Engineer: The target is a WbqC-like protein from Bacteroidia, or possibly one domain of it: MTVGIMQPYFMPYIGYFQLIKSVDKYVVYDDVNYIKGGWVSRNNLLINGEKQMFTIVLKGASPNKLFNEIEIGDDFKKLMKTLHMNYSKSSNFEETMALMEKIISFPNKQLPLFIANSFREILGYLSIDTEIIMSSNIQKDNTLKGKDKVLNICNILGADTYYNAIGGQELYSKKEFKEHNITLSFIETIIQPYAQMHNTNFVPGLSIIDVLMNNSKQNVNLLLDSFVLR

The starting minibinder is: PPLSRKEIKEHIRAVLQNDDPEENAAVMLFLLADARALGDEEMAQLSKEMYYIYLPPGEQANASADSLEEILNSPDD

Backbone model:
Amino acid sequence: MTVGIMQPYFMPYIGYFQLIKSVDKYVVYDDVNYIKGGWVSRNNLLINGEKQMFTIVLKGASPNKLFNEIEIGDDFKKLMKTLHMNYSKSSNFEETMALMEKIISFPNKQLPLFIANSFREILGYLSIDTEIIMSSNIQKDNTLKGKDKVLNICNILGADTYYNAIGGQELYSKKEFKEHNITLSFIETIIQPYAQMHNTNFVPGLSIIDVLMNNSKQNVNLLLDSFVLR
Amino acid sequence: PPLSRKEIKEHIRAVLQNDDPEENAAVMLFLLADARALGDEEMAQLSKEMYYIYLPPGEQANASADSLEEILNSPDD
Repeated sequence: MTVGIMQPYFMPYIGYFQLIKSVDKYVVYDDVNYIKGGWVSRNNLLINGEKQMFTIVLKGASPNKLFNEIEIGDDFKKLMKTLHMNYSKSSNFEETMALMEKIISFPNKQLPLFIANSFREILGYLSIDTEIIMSSNIQKDNTLKGKDKVLNICNILGADTYYNAIGGQELYSKKEFKEHNITLSFIETIIQPYAQMHNTNFVPGLSIIDVLMNNSKQNVNLLLDSFVLR
Repeated sequence: PPLSRKEIKEHIRAVLQNDDPEENAAVMLFLLADARALGDEEMAQLSKEMYYIYLPPGEQANASADSLEEILNSPDD
């Protein structure tokens, strides 16, 4: 049984969904510190033919809060207008906008629950069966830190395999995980270009929104399989 | 010369108020080097974790900076 764990990010880079699709259970890390100024509430889109950042408004965010103590404070009007203006010529515009309307209409504005719902909506749209679990719903030792917290979650869930995003190679040791009877691997995205409306050069590293706008369900699923395990 | 533990903590507080992830990553990388030069292992670990939190999509990890409050509230020396 394979587990992945990551903080809740709004409409993240495709690598998040490669991780989600590749595991049996995906844990939303909602009971750890929120760090302002990162990538939780922001990502990149193709705006006026160039990579540009969008940001959603959060309510109650501060340096000493957990993710689950923060709320969405955005009405999404600016984001939806930006998408209409910049993606209306994309090959999958109408389906992606309909999906976005379902996501932004979710009534619970607690940040990690809102984001977890967005993952479930996207997974349902793509016919991906991964179970989404909130870390705060797992009865565990919350005094543990770093790798020991990850190992504790994996043991409680009965995992024998743990997948992490590629940056985790600097944080986690395969040897230490093996000592706990867990096989550790890292997801490394293989960049596969796709047509981005009329843009002449492919712009990588954008929000999953760009992927959904420019690809059929079938192609998105192929892109989600485009990685290697390290 | 490397920043003192007090000065590193002051810079971390400023990073937590700054809304630019690229600038924040750059600052945390310098603070990591200074923490290592001081031999301050807990500060180095925190600085490293915060650096990975600010890295752009495709380079991220699930670092959680669990010692942030403890370190910020700790003595300066």

Analyst: All structures and binding outcomes here are predictions from modelled interfaces, not measurements.

Engineer: What happens with Q17->R, D66->M and E70->Y in the binder?

Analyst: Predicted affinity is much lower, so the starting sequence remains the working design. Binder loop residue D66 forms a salt bridge with target K149 and a hydrogen bond to the G146 backbone, while E70, in helix 4, pairs with target K145. Methionine offers only nonpolar contact with target V32 and K145, and neither Y70 nor R17 holds a partner. Removing both acids beside these lysines may be the cost, though no mutation is isolated.

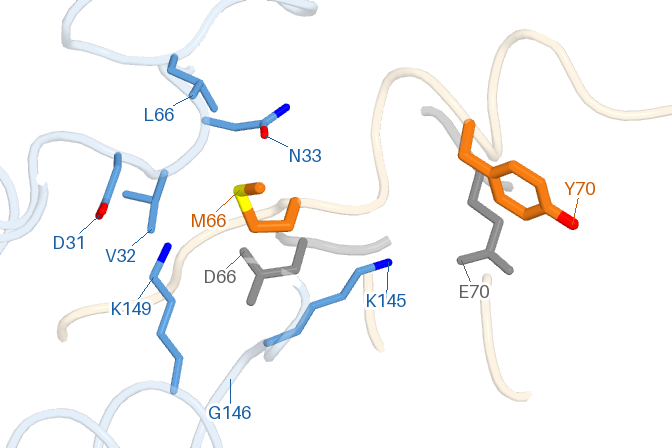
D66->M and E70->Y near target K145, G146 and K149, with old side chains gray, new ones orange and target residues blue. Only one of the repeated predictions is pictured each time, with dashes for its possible hydrogen bonds; the description keeps to bonds found in a majority of the models.

Engineer: How about P21->I with D66->S?

Analyst: Computed binding goes down, and both are dropped. In binder helix 2, P21 rests against target G38, W39 and R42; isoleucine trades G38 for M53. S66 still touches target K145 but loses the bonds to K149 and G146, and binder D19 loses its salt bridge to target R42. Either mutation could be responsible.

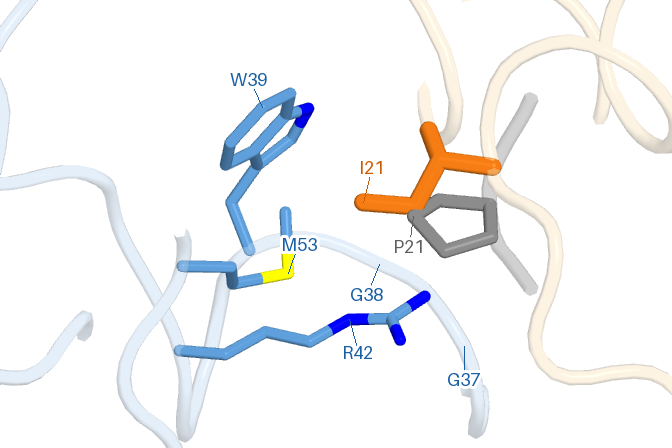
P21->I beside target G38, W39, R42 and M53.

Engineer: And K6->R alone?

Analyst: Predicted affinity is essentially unchanged, so K6 stays. The swap preserves a positive charge in binder helix 1, and neither side chain makes lasting contact with the target.

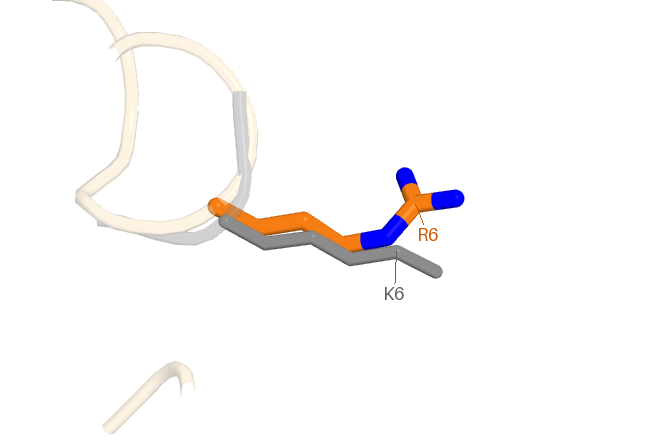
K6->R, with no target residue near enough to draw.

Engineer: What do L16->E, D19->W and L55->W do?

Analyst: Together they are predicted to weaken binding and are not kept. L16, in binder helix 1, covers target I35 and P63, whereas glutamate touches only P63. In the following loop, W19 reaches target M53 and bonds to R42 through its backbone, but cannot replace aspartate's salt bridge. Binder loop position 55 also loses its backbone hydrogen bond to target W39. Any of these losses might matter.

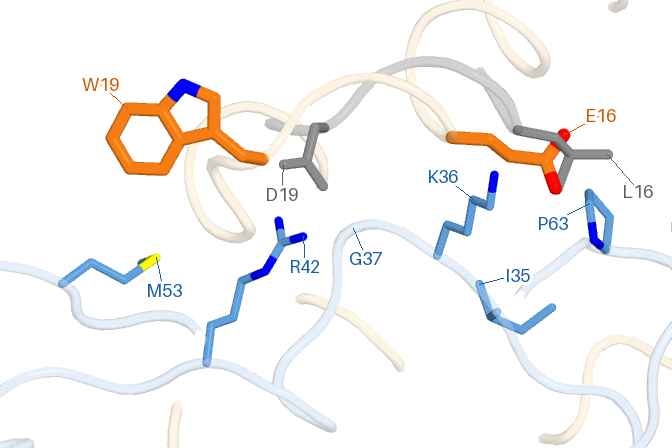
L16->E and D19->W near target I35, R42, M53 and P63.

Engineer: What does M28->Y give?

Analyst: Computed binding holds about level, and the working design keeps M28. Neither residue engages the target from this spot in binder helix 2. Small gains elsewhere, such as binder M50 meeting target I35, bring no evident benefit.

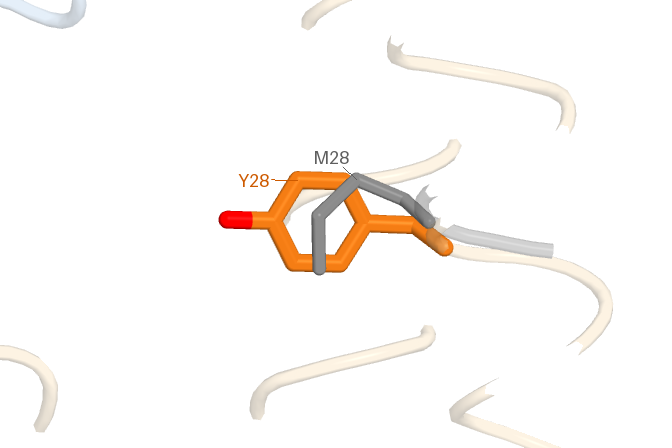
M28->Y, with no target residue within drawing range.

Engineer: Suppose the candidate has Y52->W, G58->R and N62->E.

Analyst: That is predicted to destabilize the complex greatly, and it is discarded. The binder's placement becomes too uncertain to read new contacts. Beforehand, Y52 in helix 3 lies against target E170, loop residue G58 grazes target Y13 and I166, and N62 sits among target I5, M6, N164 and Y172 in a hydrogen-bond network. A longer, charged residue may not fit there, but all three mutations add bulk.

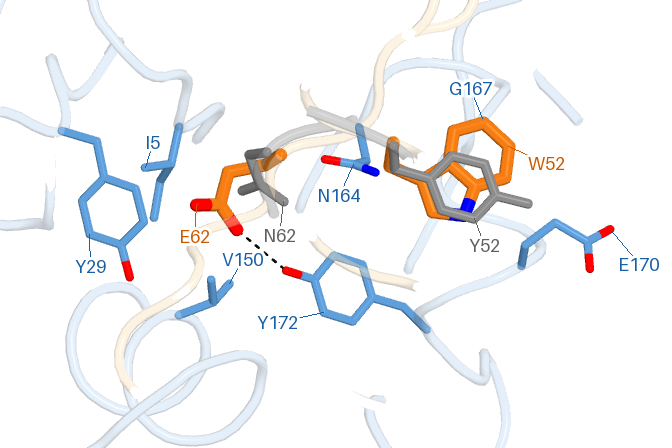
N62->E and Y52->W near target I5, N164, E170 and Y172.

Engineer: What about Q17->L and D19->E?

Analyst: There is no real change in predicted affinity, so neither carries forward. Binder position 17 goes from marginal contact to none that persists. E19 keeps the salt bridge to target R42 and adds one to K36, while binder D66 and E70 lose theirs to target K149 and K145. The gain and losses may offset each other.

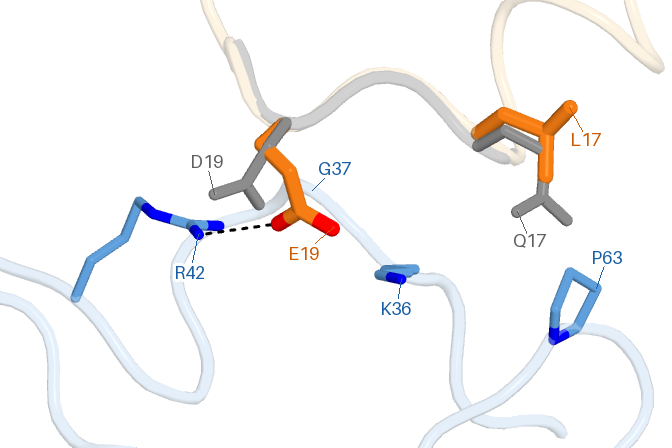
D19->E and Q17->L near target K36, R42 and P63.

Engineer: How does A63->T fare?

Analyst: It is predicted to strengthen binding and joins the working design. Alanine in this binder loop makes only a backbone hydrogen bond to target Q7. Threonine keeps that, nestles against target L171 and Y172, and hydrogen-bonds to Y172. Its methyl and hydroxyl plausibly suit this partly nonpolar, partly polar spot. Neighbouring binder N62 also rearranges its bonds, so some of the effect may be indirect.

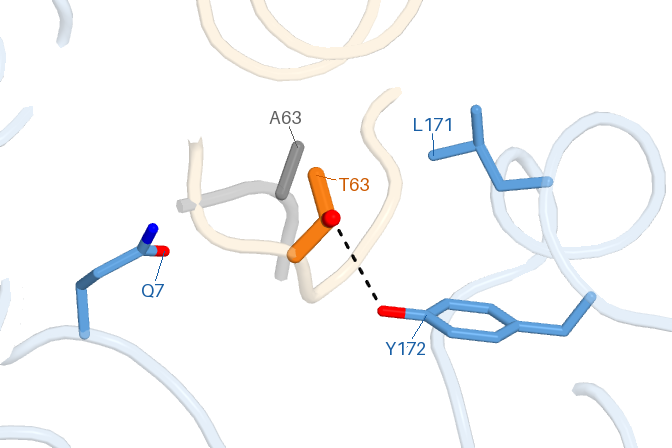
A63->T beside target Q7, L171 and Y172.

Engineer: And S64->V, next door?

Analyst: Predicted affinity is lower, so serine stays. Binder S64 touches target V32, and valine adds Q7 and Y29, yet binder N24 loses its hydrogen bond to the target G37 backbone. The branched side chain may push the loop out of position, but the contacts do not clearly explain the drop.

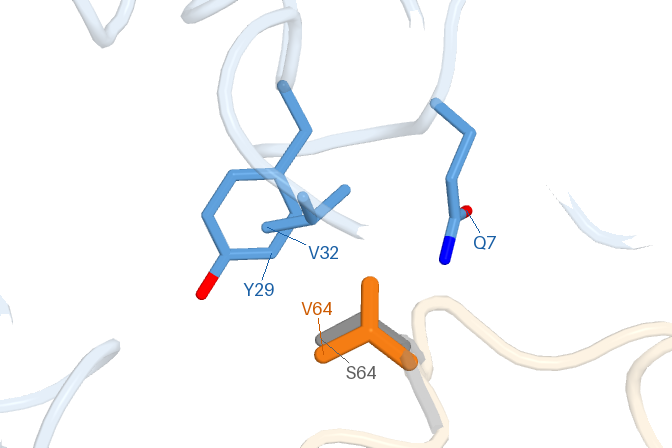
S64->V among target Q7, Y29 and V32.

Engineer: What follows from L55->R and N62->R?

Analyst: Computed binding goes down sharply, and the pair is left out. Binder R55 retains the backbone bond to target W39, and R62 meets target M6, N164 and A165 just as asparagine does. Such similar contacts explain little. Fitting a long, charged arginine against those target strands could be costly, though R55 may contribute.

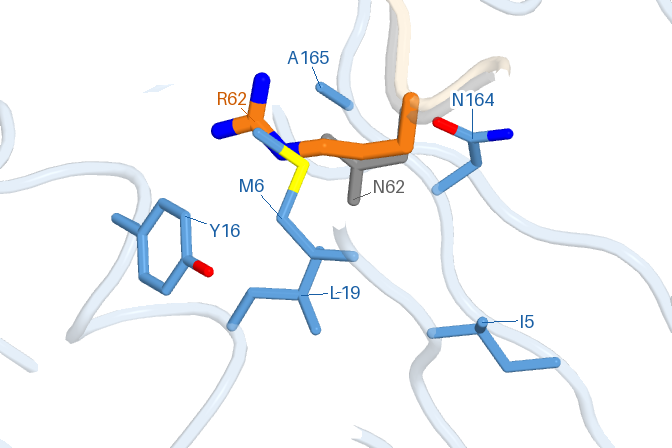
N62->R near target M6, N164 and A165.

Engineer: What if E42->R comes with N62->G?

Analyst: Predicted affinity is higher, and the working design takes both. Glycine gives up asparagine's side-chain contacts and hydrogen-bonds through its backbone to target N164 and Y172. In binder helix 3, E42 has no target partner, and R42 lands near target K145, an unpromising meeting of like charges. A cramped site at binder position 62 would fit the glycine, arginine and glutamate results, although each comes with other mutations.

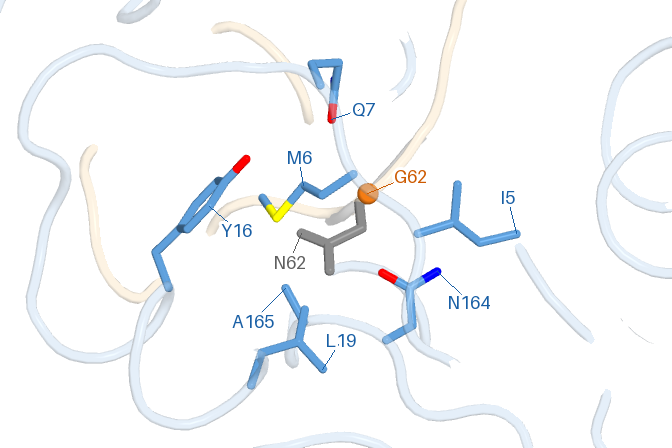
N62->G near target M6, Q7, N164 and A165.

Engineer: How do D20->I, L55->I and E70->A turn out?

Analyst: They are predicted to weaken binding severely, so none is adopted. Binder loop position 20 only brushes target G37 before and after, and I55 keeps the backbone bond to target W39. A70 removes the salt bridge with target K145, and binder G62 loses its bonds to target N164 and Y172. Those losses may explain the fall without showing which mutation causes it.

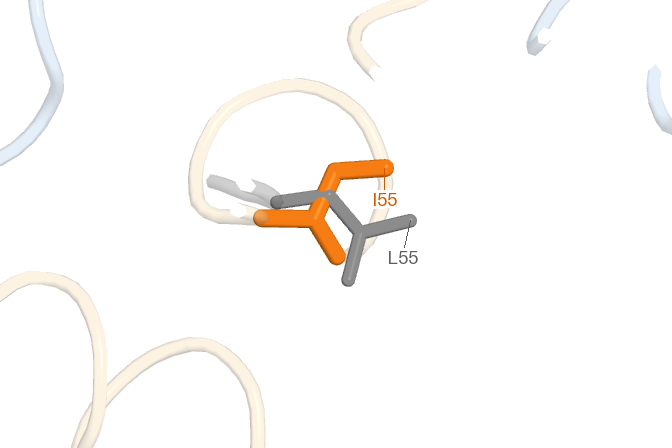
L55->I, with no target residue close enough to show.

Engineer: And H11->R, L55->A and E69->D?

Analyst: Computed binding goes up, and all three enter the working design. Binder position 11, in helix 1, stays off the target, while position 69, in helix 4, still just skims target N33 and N64. A55 preserves the backbone bond to target W39. Nearby, binder I53 gains a backbone bond to target Y9, and binder P57 reaches target G205. A smaller residue 55 may let the loop settle, consistent with the tryptophan, arginine and isoleucine candidates, but the credit cannot be assigned.

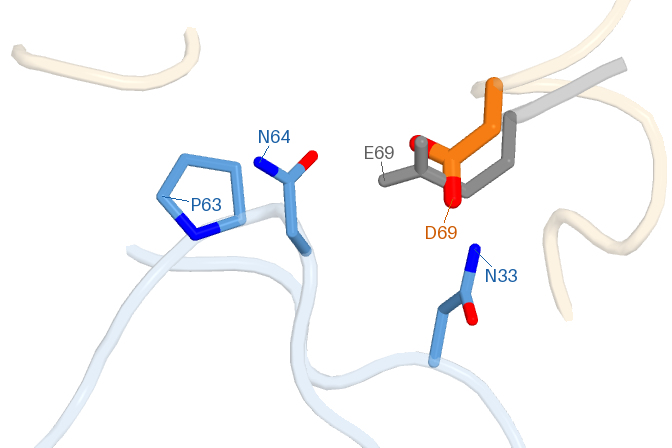
E69->D near target N33, P63 and N64.

Engineer: What is the effect of Y54->H with E59->D?

Analyst: Predicted affinity stays about the same, and the working design is unaltered. Y54, in binder helix 3, lies across target I35, G37 and G38 and hydrogen-bonds to the K36 backbone. Histidine loses the I35 and G38 contacts but keeps that bond, perhaps making another polar ring an adequate substitute. Binder loop position 59 remains only lightly in touch with target I166 and G167.

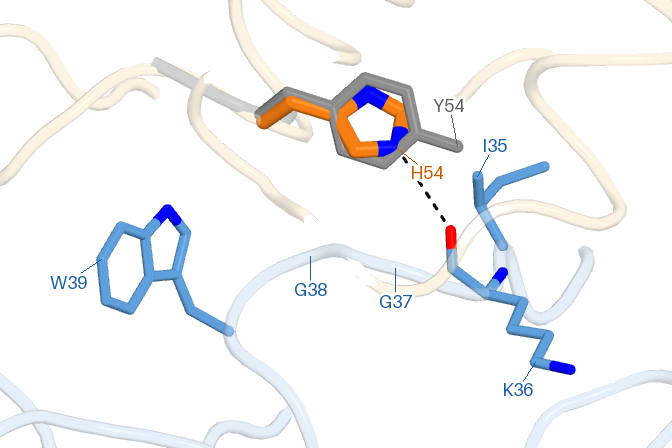
Y54->H along target I35, K36, G37, G38 and W39.

Engineer: And Y54->I with P57->F?

Analyst: The pair is predicted to destabilize the complex markedly and is set aside. Binder I54 still covers target I35, G37 and G38, but its side chain cannot hydrogen-bond to K36. In the binder loop, P57 sits against target Y13, W39 and G205; phenylalanine exchanges W39 for I191 and gives up proline's rigidity. Either change could account for the result.

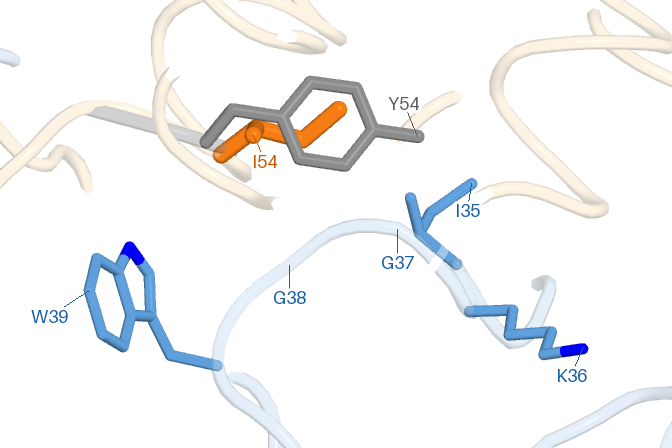
Y54->I beside target I35, K36, G37, G38 and W39.

Engineer: Which design comes out best overall?

Analyst: The one carrying H11->R, E42->R, L55->A, N62->G, A63->T and E69->D. Its modelled interface is confident, and its predicted affinity is much higher than the start's: PPLSRKEIKERIRAVLQNDDPEENAAVMLFLLADARALGDERMAQLSKEMYYIYAPPGEQAGTSADSLDEILNSPDD

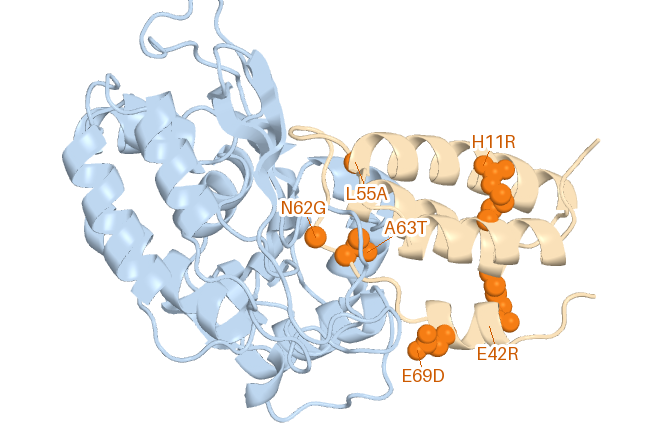
The final complex, with the target pale blue, the binder pale orange and side chains that differ from the start as orange spheres.

Engineer: So what does this target want from a binder?

Analyst: The predictions favor a close-fitting binder loop that hydrogen-bonds through its backbone to target Q7, W39, N164, G167 and Y172. That loop does best with small residues at 55 and 62, threonine at 63 and serine at 64. Around target I35 through W39, they favor nonpolar contact from binder L16, P21 and P57, plus a hydrogen-bonding ring at 54. They also favor acids at binder 19, facing target K36 and R42, and at 66 and 70, facing target K149 and K145.

They disfavor bulky or charged residues at binder 55 and 62, valine at 64, and neutral replacements for those acids. Most of this rests on grouped mutations; of the positions where a change shifts predicted binding, only 63 and 64 are isolated.